Mutating a nanobody against a Bacillaceae glutaredoxin domain-containing protein

The target is a glutaredoxin domain-containing protein from Bacillaceae, possibly just one domain of it: MKKNYGVTVFTMPHCPACINLKKWLIKENITFTEKDIIKDLKAQKEFEDLSLKYTPTIFIENGEETHKFIGAPIKELEKILLSESSSK

The starting nanobody, numbered sequentially along its chain: QVQLQESGGGLVQAGGSLRLSCAASGSISGIVRTGWYRQAPGKEREQVAGITSDGETLYADSVKGRFTISRDNDTVYLQMNSLKPEDTAVYYCAAFSVQYGPPIRILMYWGQGTQVTVSS

The predicted pose of the binder on its target:
């Protein structure tokens, strides 16, 4: 079954992990919102207000759950965004 | 040890101009953006302008067309024209630097602030 999550990624320019993460999200056809903390004033303010300190920082939410990851932990993201049903 | 120092604040009549300066007392490695922030009494600090290491400039809507950020070597400037009483605030210079690694850590350095007061 499809997973219905909102994905938000805080990024910056010249960030290899940000590039790798975005390439993976695109490859898997995962829609996401990119918030560039260097080139977007509103993104920078949100980053500060949330007391974030790292890029990339990823939020995955569905209205009831919020998952936060720092870096590009593809294996963990697969478990949430691409997981099979738990019928086994 | 790196410190940022603002100068150029003061009292000015509405419609007037001021030019703020921000200089670092030493080297900060990995600066990716320098910006100007302001905080009026009882309000949250807000960013009004930024300049990236590659020279792109960014402005809050409230100051677009009136304020201009620029950089000359290690000194960052904020030219403030057509000043309004609502521009009254303490203005801070801040720099974003990075420590590279997976992930990249963001560090901010702040100046002490300079008062800008715009009388009507």
């Amino acid at each position: 079954m499809k997973k219905n999550y909102g994905v938000t990624v805080f990024t910056m320019p010249h960030c290899p992990a940000c590039i790798n993460l975005k390439k993976w999200l695109i490859k898997e056809n995962i829609t996401f919102t990119e918030k560039d903390i260097i080139k977007d004033l509103k993104a920078q303010k949100e980053f500060e207000d949330l007391s974030l300190k790292y890029t990339p920082t990823i939020f995955i939410e569905n209205g009831e759950e919020t998952h936060k990851f720092i870096g590009a932990p593809i294996k963990e993201l697969e478990k949430i965004l691409l997981s099979e049903s738990s019928s086994k | 040890q790196v410190q940022l120092q603002e100068s150029g604040g003061g009292l000015v009549q509405a419609g007037g101009s001021l030019r703020l300066s921000c200089a670092a007392s030493g080297s900060i490695s990995g600066i990716v953006r320098t910006g100007w922030y302001r905080q009026a009494p009882g309000k949250e600090r807000e960013q009004v302008a930024g300049i990236t290491s590659d020279g792109e400039t960014l402005y809050a809507d409230s100051v677009k067309g009136r304020f201009t950020i620029s950089r000359d070597n290690d000194t960052v400037y904020l030219q403030m024209n057509s000043l309004k009483p609502e521009d009254t605030a303490v203005y801070y210079c801040a720099a974003f630097s990075v420590q590279y690694g997976p992930p990249i850590r963001i560090l901010m350095y702040w100046g002490q602030g300079t008062q800008v007061t715009v009388s009507s």

None of these binders was made or assayed, so every structure and binding effect here is a prediction.

Step one mutated the binder's threonine 52 to proline and valine 98 to threonine, and the modelled interaction stayed about the same. Pro52 sat closer against target Ile38, while Thr98 touched target Met12 as valine had. Elsewhere the binder gained a hydrogen bond to target His14 but lost a salt bridge to Lys39, possibly an even trade. The starting design remained the incumbent.

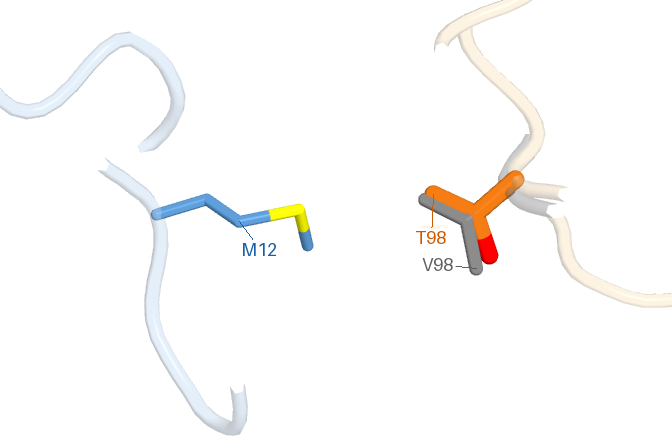
Valine 98 to threonine beside target Met12, with the old side chain gray, the new one orange and target residues blue. Each close-up shows one of several predicted models, with close polar atoms joined by dashes; a bond that most other predictions lack is treated as absent in the text.

Step two changed phenylalanine 96 to leucine and isoleucine 104 to serine, both in CDR3. The modelled interaction got stronger, making this the incumbent. Residue 96 shifted from target Gln44 to Ile38. Ser104 gave up contact with target Met12 and Cys15 but kept its backbone hydrogen bond to Thr55. The binder's Tyr100 now reached Met12, perhaps using the vacated room, and its Arg33 hydrogen-bonded to Gln44.

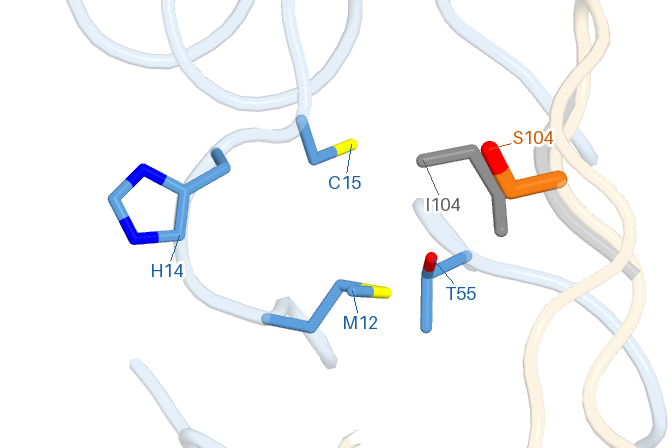
Isoleucine 104 to serine, with target Met12, His14, Cys15 and Thr55.

Next came arginine 105 to methionine and isoleucine 106 to tryptophan, which weakened the modelled interaction and were dropped. Met105 still lay against target Tyr54. Trp106 kept the backbone bond to target Lys53 and reached Gln44, Glu48 and Leu52, but left Thr55, while binder Tyr100 lost target Met12. The large ring may have shifted the loop.

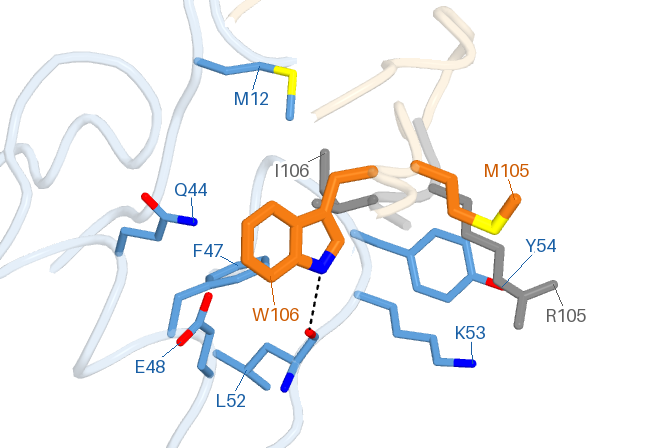
Isoleucine 106 to tryptophan and arginine 105 to methionine, with target Phe47, Glu48, Lys53 and Tyr54.

With proline 102 to tyrosine and leucine 107 to phenylalanine, the modelled interaction grew stronger, and both were carried forward. Pro102 had made no lasting contact, whereas Tyr102 covered target Pro16 and Ala17, and binder Tyr100 extended onto target Cys15 and Pro16. Aromatic rings stack well on proline, a plausible explanation. Residue 107 had no stable contact either way, though an indirect contribution is possible.

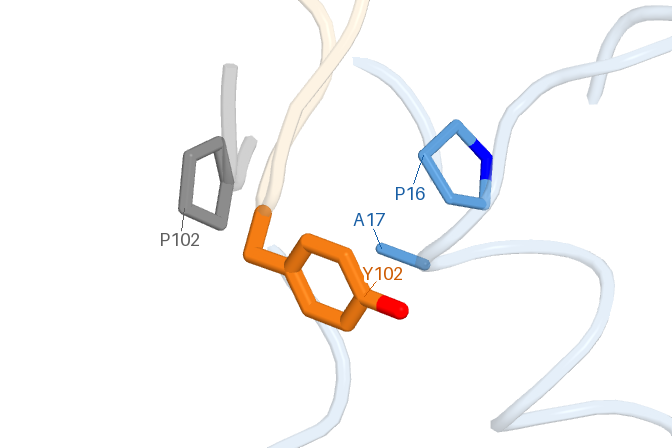
Proline 102 to tyrosine, with target Pro16 and Ala17.

Step five tried tyrosine 100 to arginine and proline 103 to asparagine. The modelled interaction became much weaker, so the incumbent stood. Tyr100 had covered target Met12, His14, Cys15 and Pro16; arginine offered only a hydrogen bond to the His14 backbone. Asn103 merely grazed target Tyr54 and Ile70, where proline had fitted closely. Both swaps put polar groups on largely nonpolar surface, which probably hurt.

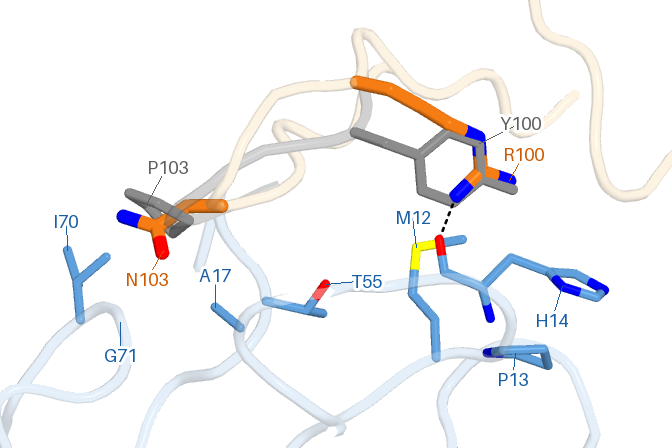
Proline 103 to asparagine and tyrosine 100 to arginine, with target Met12, His14, Thr55 and Ile70.

Step six combined leucine 58 to glutamate, glycine 101 to phenylalanine, tyrosine 102 to serine and methionine 108 to arginine. The result, a far weaker modelled interaction, was discarded. Glu58 in CDR2 kept target Leu41 but lost Lys39, Phe101 found no partner, and Ser102 only brushed target Ala17. Arg108 formed a salt bridge with target Glu48, apparently too little to offset the rest.

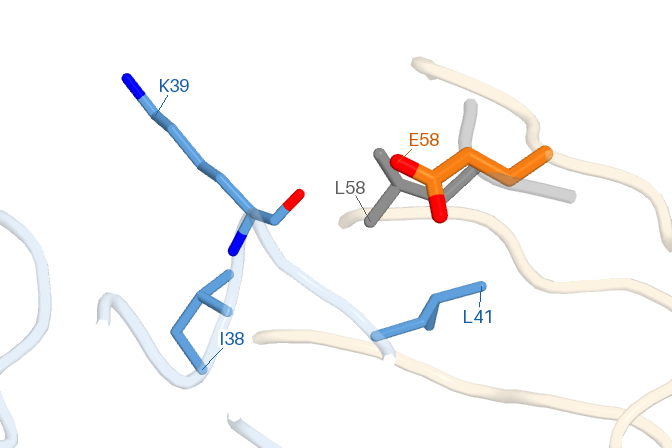
Leucine 58 to glutamate, with target Ile38, Lys39 and Leu41.

Valine 32 to serine, arginine 33 to serine, glutamate 56 to tryptophan and glycine 101 to methionine together gave a weaker modelled interaction and were not kept. In CDR1, Ser32 pulled away from target Met12 and Ile38, and Ser33 seemed too short for arginine's hydrogen bonds to target Gln44 and the Ile37 and Ile38 backbone. Trp56 touched target Lys39 without the former salt bridge, and Met101 only skimmed target Pro16.

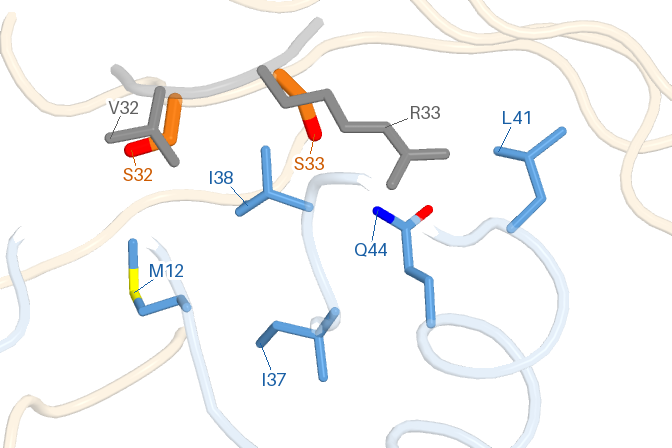
Arginine 33 to serine and valine 32 to serine, with target Met12, Ile37, Ile38 and Gln44.

Step eight mutated tyrosine 59 to arginine, valine 98 to tyrosine, proline 103 to glutamate and serine 104 to threonine. The modelled interaction weakened sharply, leaving the incumbent in place. The mutated residues kept their partners, and Thr104 added target Met12, so their contacts explain little. Glu103 did put a charge against target Tyr54 and Ile70, and the binder's Tyr100 and Tyr102 lost target Cys15 and Pro16, respectively.

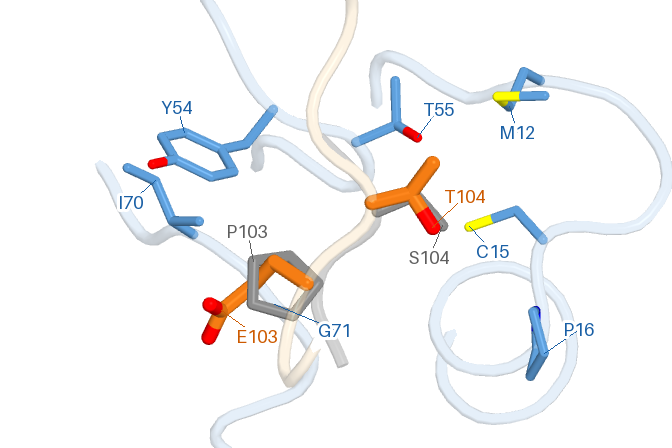
Proline 103 to glutamate and serine 104 to threonine, with target Met12, Tyr54, Thr55 and Ile70.

When tyrosine 100 to arginine was paired with tyrosine 102 to histidine, the modelled interaction got weaker, and neither was retained. Arg100 touched target His14 and bonded to the Pro13 and His14 backbone, but abandoned Met12, Cys15 and Pro16. His102 made only glancing contact with target Pro16 and Ala17. Hydrogen bonds seemed a poor substitute for broad ring contact.

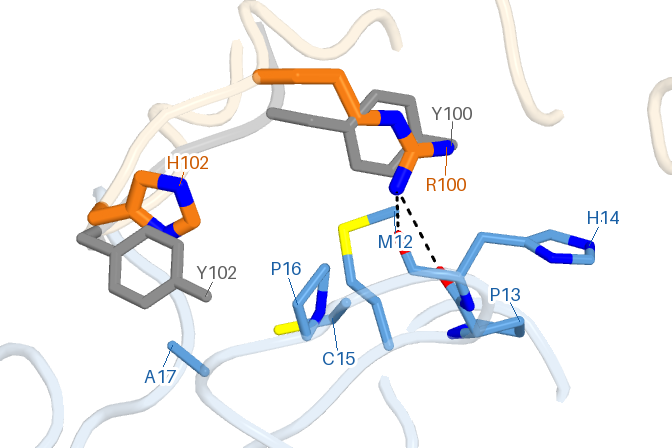
Tyrosine 100 to arginine and tyrosine 102 to histidine, with target Met12 through Ala17.

Step ten took valine 32 to tyrosine and arginine 33 to proline. A much weaker modelled interaction followed, and the incumbent held. Tyr32 preserved contact with target Met12 and Ile38, but Pro33 lost all of arginine's links to target Ile37, Ile38 and Gln44. Proline cannot donate hydrogen bonds and constrains the backbone, making it the likelier cause.

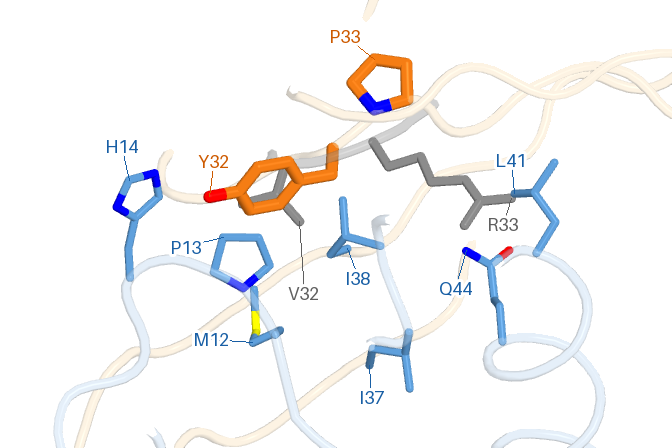
Arginine 33 to proline and valine 32 to tyrosine, with target Met12, Ile37, Ile38 and Gln44.

Tyrosine 100 to lysine with isoleucine 106 to tyrosine left the modelled interaction far weaker, and both were set aside. Lys100 only brushed target His14, uncovering the stretch from Met12 to Pro16. Tyr106 kept target Ile37, Phe47 and the Lys53 backbone bond and added hydrogen bonds to Gln44 and Glu48, but these did not rescue the pair.

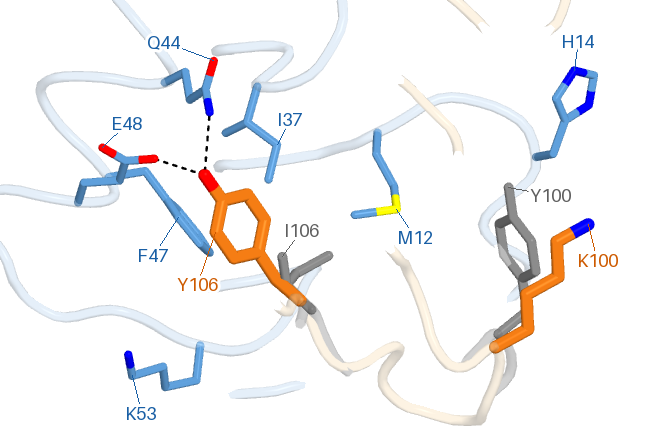
Isoleucine 106 to tyrosine and tyrosine 100 to lysine, with target Met12, His14, Gln44, Phe47 and Glu48.

Step twelve introduced arginine 33 to lysine, threonine 52 to tyrosine, leucine 58 to arginine and serine 104 to arginine. The modelled interaction weakened, and the incumbent stayed. Lys33 held only target Gln44, Tyr52 engaged Ile38, and Arg58 traded contact with Lys39 and Leu41 for a bond to the Lys39 backbone. Arg104 reached target Met12, His14 and Cys15 while binder Tyr100 lost the latter two, suggesting competition for space.

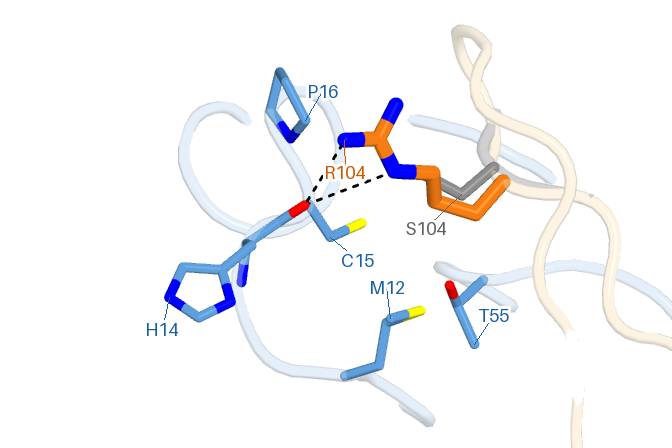
Serine 104 to arginine, with target Met12, His14, Cys15 and Thr55.

The next step made arginine 33 to glycine, leucine 58 to phenylalanine, proline 103 to isoleucine and isoleucine 106 to serine. These weakened the modelled interaction greatly and were dropped. Phe58 kept leucine's partners, but Gly33 lost every stable contact and Ile103 traded target Ile70 for Gly71. Ser106 still bonded to the target's Lys53 backbone but left Ile37 and Phe47. With several nonpolar contacts gone at once, no single cause stood out.

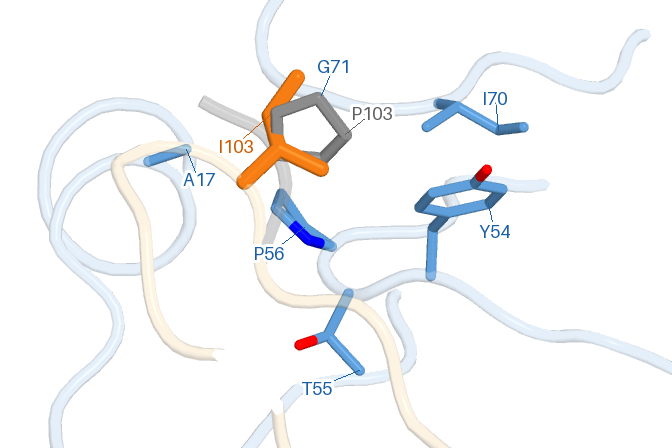
Proline 103 to isoleucine, with target Tyr54, Ile70 and Gly71.

Step fourteen mutated leucine 58 to isoleucine, serine 104 to asparagine, arginine 105 to lysine and isoleucine 106 to arginine. The modelled interaction was far weaker, and the incumbent remained. No binding arrangement could be predicted reliably, so the new contacts are unknown. A charge where Ile106 had met target Ile37 and Phe47 is one possible reason.

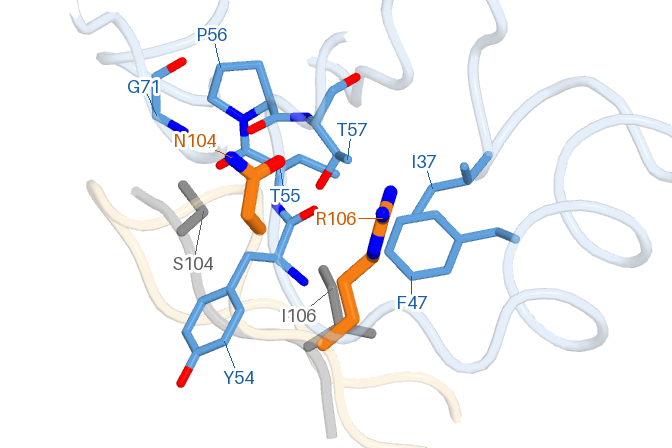
Isoleucine 106 to arginine and serine 104 to asparagine, laid onto the incumbent's pose, with target Ile37, Phe47, Tyr54 and Thr55.

Leucine 96 to lysine plus tyrosine 102 to valine made the modelled interaction much weaker, and neither went forward. Lys96 kept target Ile38 and added Gln44, but brought a charge with no salt bridge. Val102 touched only target Ala17, and binder Tyr100 slipped off target Cys15 and Pro16, hinting that the two tyrosines supported each other.

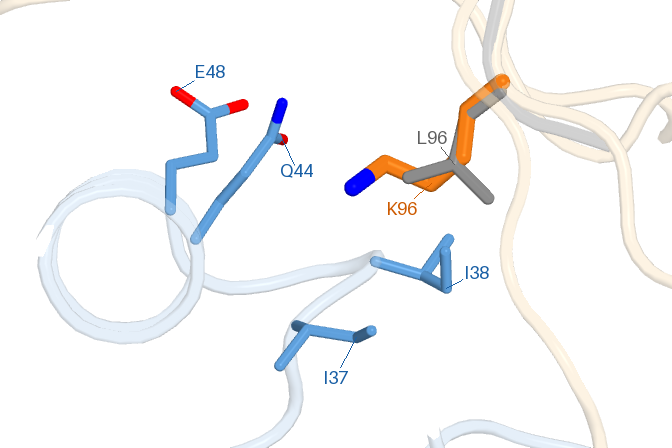
Leucine 96 to lysine, with target Ile37, Ile38, Gln44 and Glu48.

Step sixteen combined arginine 33 to lysine, aspartate 54 to glutamate, serine 97 to alanine and methionine 108 to lysine. The modelled interaction got stronger, and this became the incumbent. Lys33 kept hydrogen bonds to target Gln44 and the Ile38 backbone. The longer Glu54 reached target His14 with a hydrogen bond, Lys108 formed a salt bridge with target Glu48, and Ala97, like serine, made no stable contact. The new polar links may have helped, but none was tested alone.

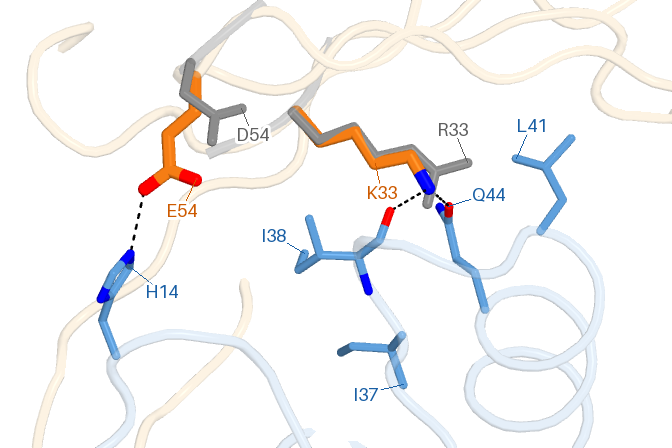
Arginine 33 to lysine and aspartate 54 to glutamate, with target His14, Ile38 and Gln44.

Glycine 101 to valine and isoleucine 106 to tyrosine came next. The modelled interaction weakened greatly, so the incumbent was kept. Val101 found no partner. Tyr106 gained target Phe47 and Glu48 but left Tyr54 and Thr55, and the binder's Tyr100 and Tyr102 both lost target Pro16. Either added bulk could have displaced the loop.

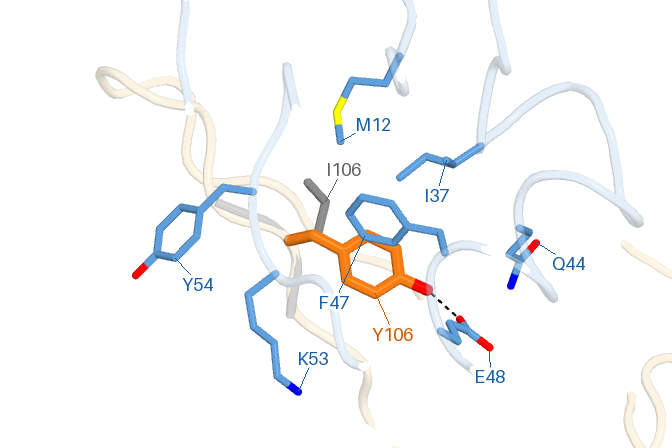
Isoleucine 106 to tyrosine, with target Ile37, Phe47, Glu48 and Tyr54.

Arginine 105 to glutamate with lysine 108 to leucine left the modelled interaction essentially unchanged, and the incumbent stayed. Glu105 rested on target Tyr54 despite the reversed charge. Leu108 touched target Glu48 without a salt bridge, while the binder's framework Tyr37 gained a hydrogen bond to Glu48, perhaps compensating. Neither positive charge looked essential.

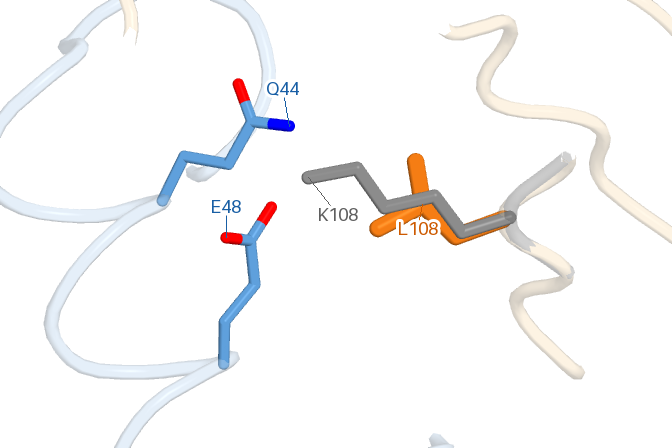
Lysine 108 to leucine, with target Gln44 and Glu48.

Step nineteen changed glycine 101 to methionine and tyrosine 102 to phenylalanine, giving a weaker modelled interaction that was not kept. Met101 only grazed target Pro16, while Phe102 retained Pro16 and Ala17 and added Asn20. The contacts do not explain the decline; losing glycine's flexibility or tyrosine's hydroxyl might.

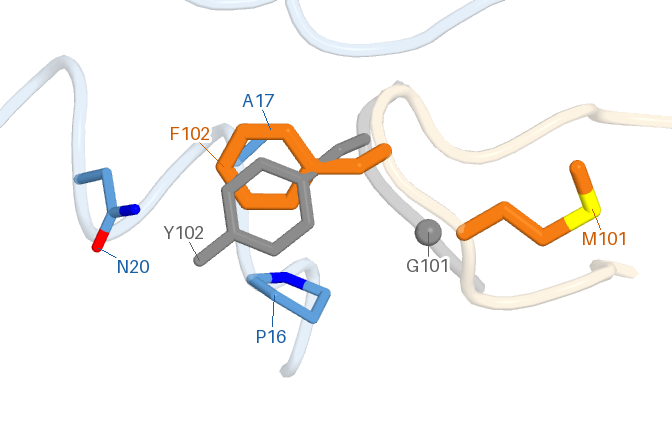
Tyrosine 102 to phenylalanine and glycine 101 to methionine, with target Pro16, Ala17 and Asn20.

The best design overall came from step sixteen and carried the mutations of steps two, four and sixteen. Its modelled interaction was far stronger than the starting design's, and its interface was confidently predicted: QVQLQESGGGLVQAGGSLRLSCAASGSISGIVKTGWYRQAPGKEREQVAGITSEGETLYADSVKGRFTISRDNDTVYLQMNSLKPEDTAVYYCAALAVQYGYPSRIFKYWGQGTQVTVSS

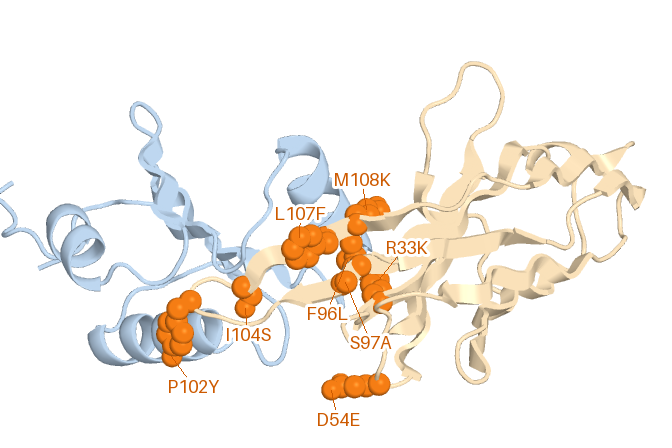
The final complex, with the target pale blue, the binder pale orange and side chains that differ from the start as orange spheres.

Since mutations always came in groups, the lessons for single positions are inferences. The predictions favor a CDR3 with tyrosines at 100 and 102 covering the target's Met12 to Ala17, glycine between them, and Pro103 against target Tyr54 and Ile70. They favor a small serine at 104 and a branched, nonpolar isoleucine at 106, whose backbones bond to target Thr55 and Lys53.

Outside CDR3, they favor a long hydrogen-bond donor, lysine or arginine, at binder position 33 for target Ile38 and Gln44, and leucine at 58 against target Lys39 and Leu41. The binder's Glu54 near target His14 and Lys108 near target Glu48 are reasonable additions, though charge at 105 and 108 appeared flexible. The predictions argue against positive charges at binder position 100, side chains at 101, replacing Pro103, enlarging 104, short residues at 33, and aromatic or polar residues at 106, even when these offer extra hydrogen bonds.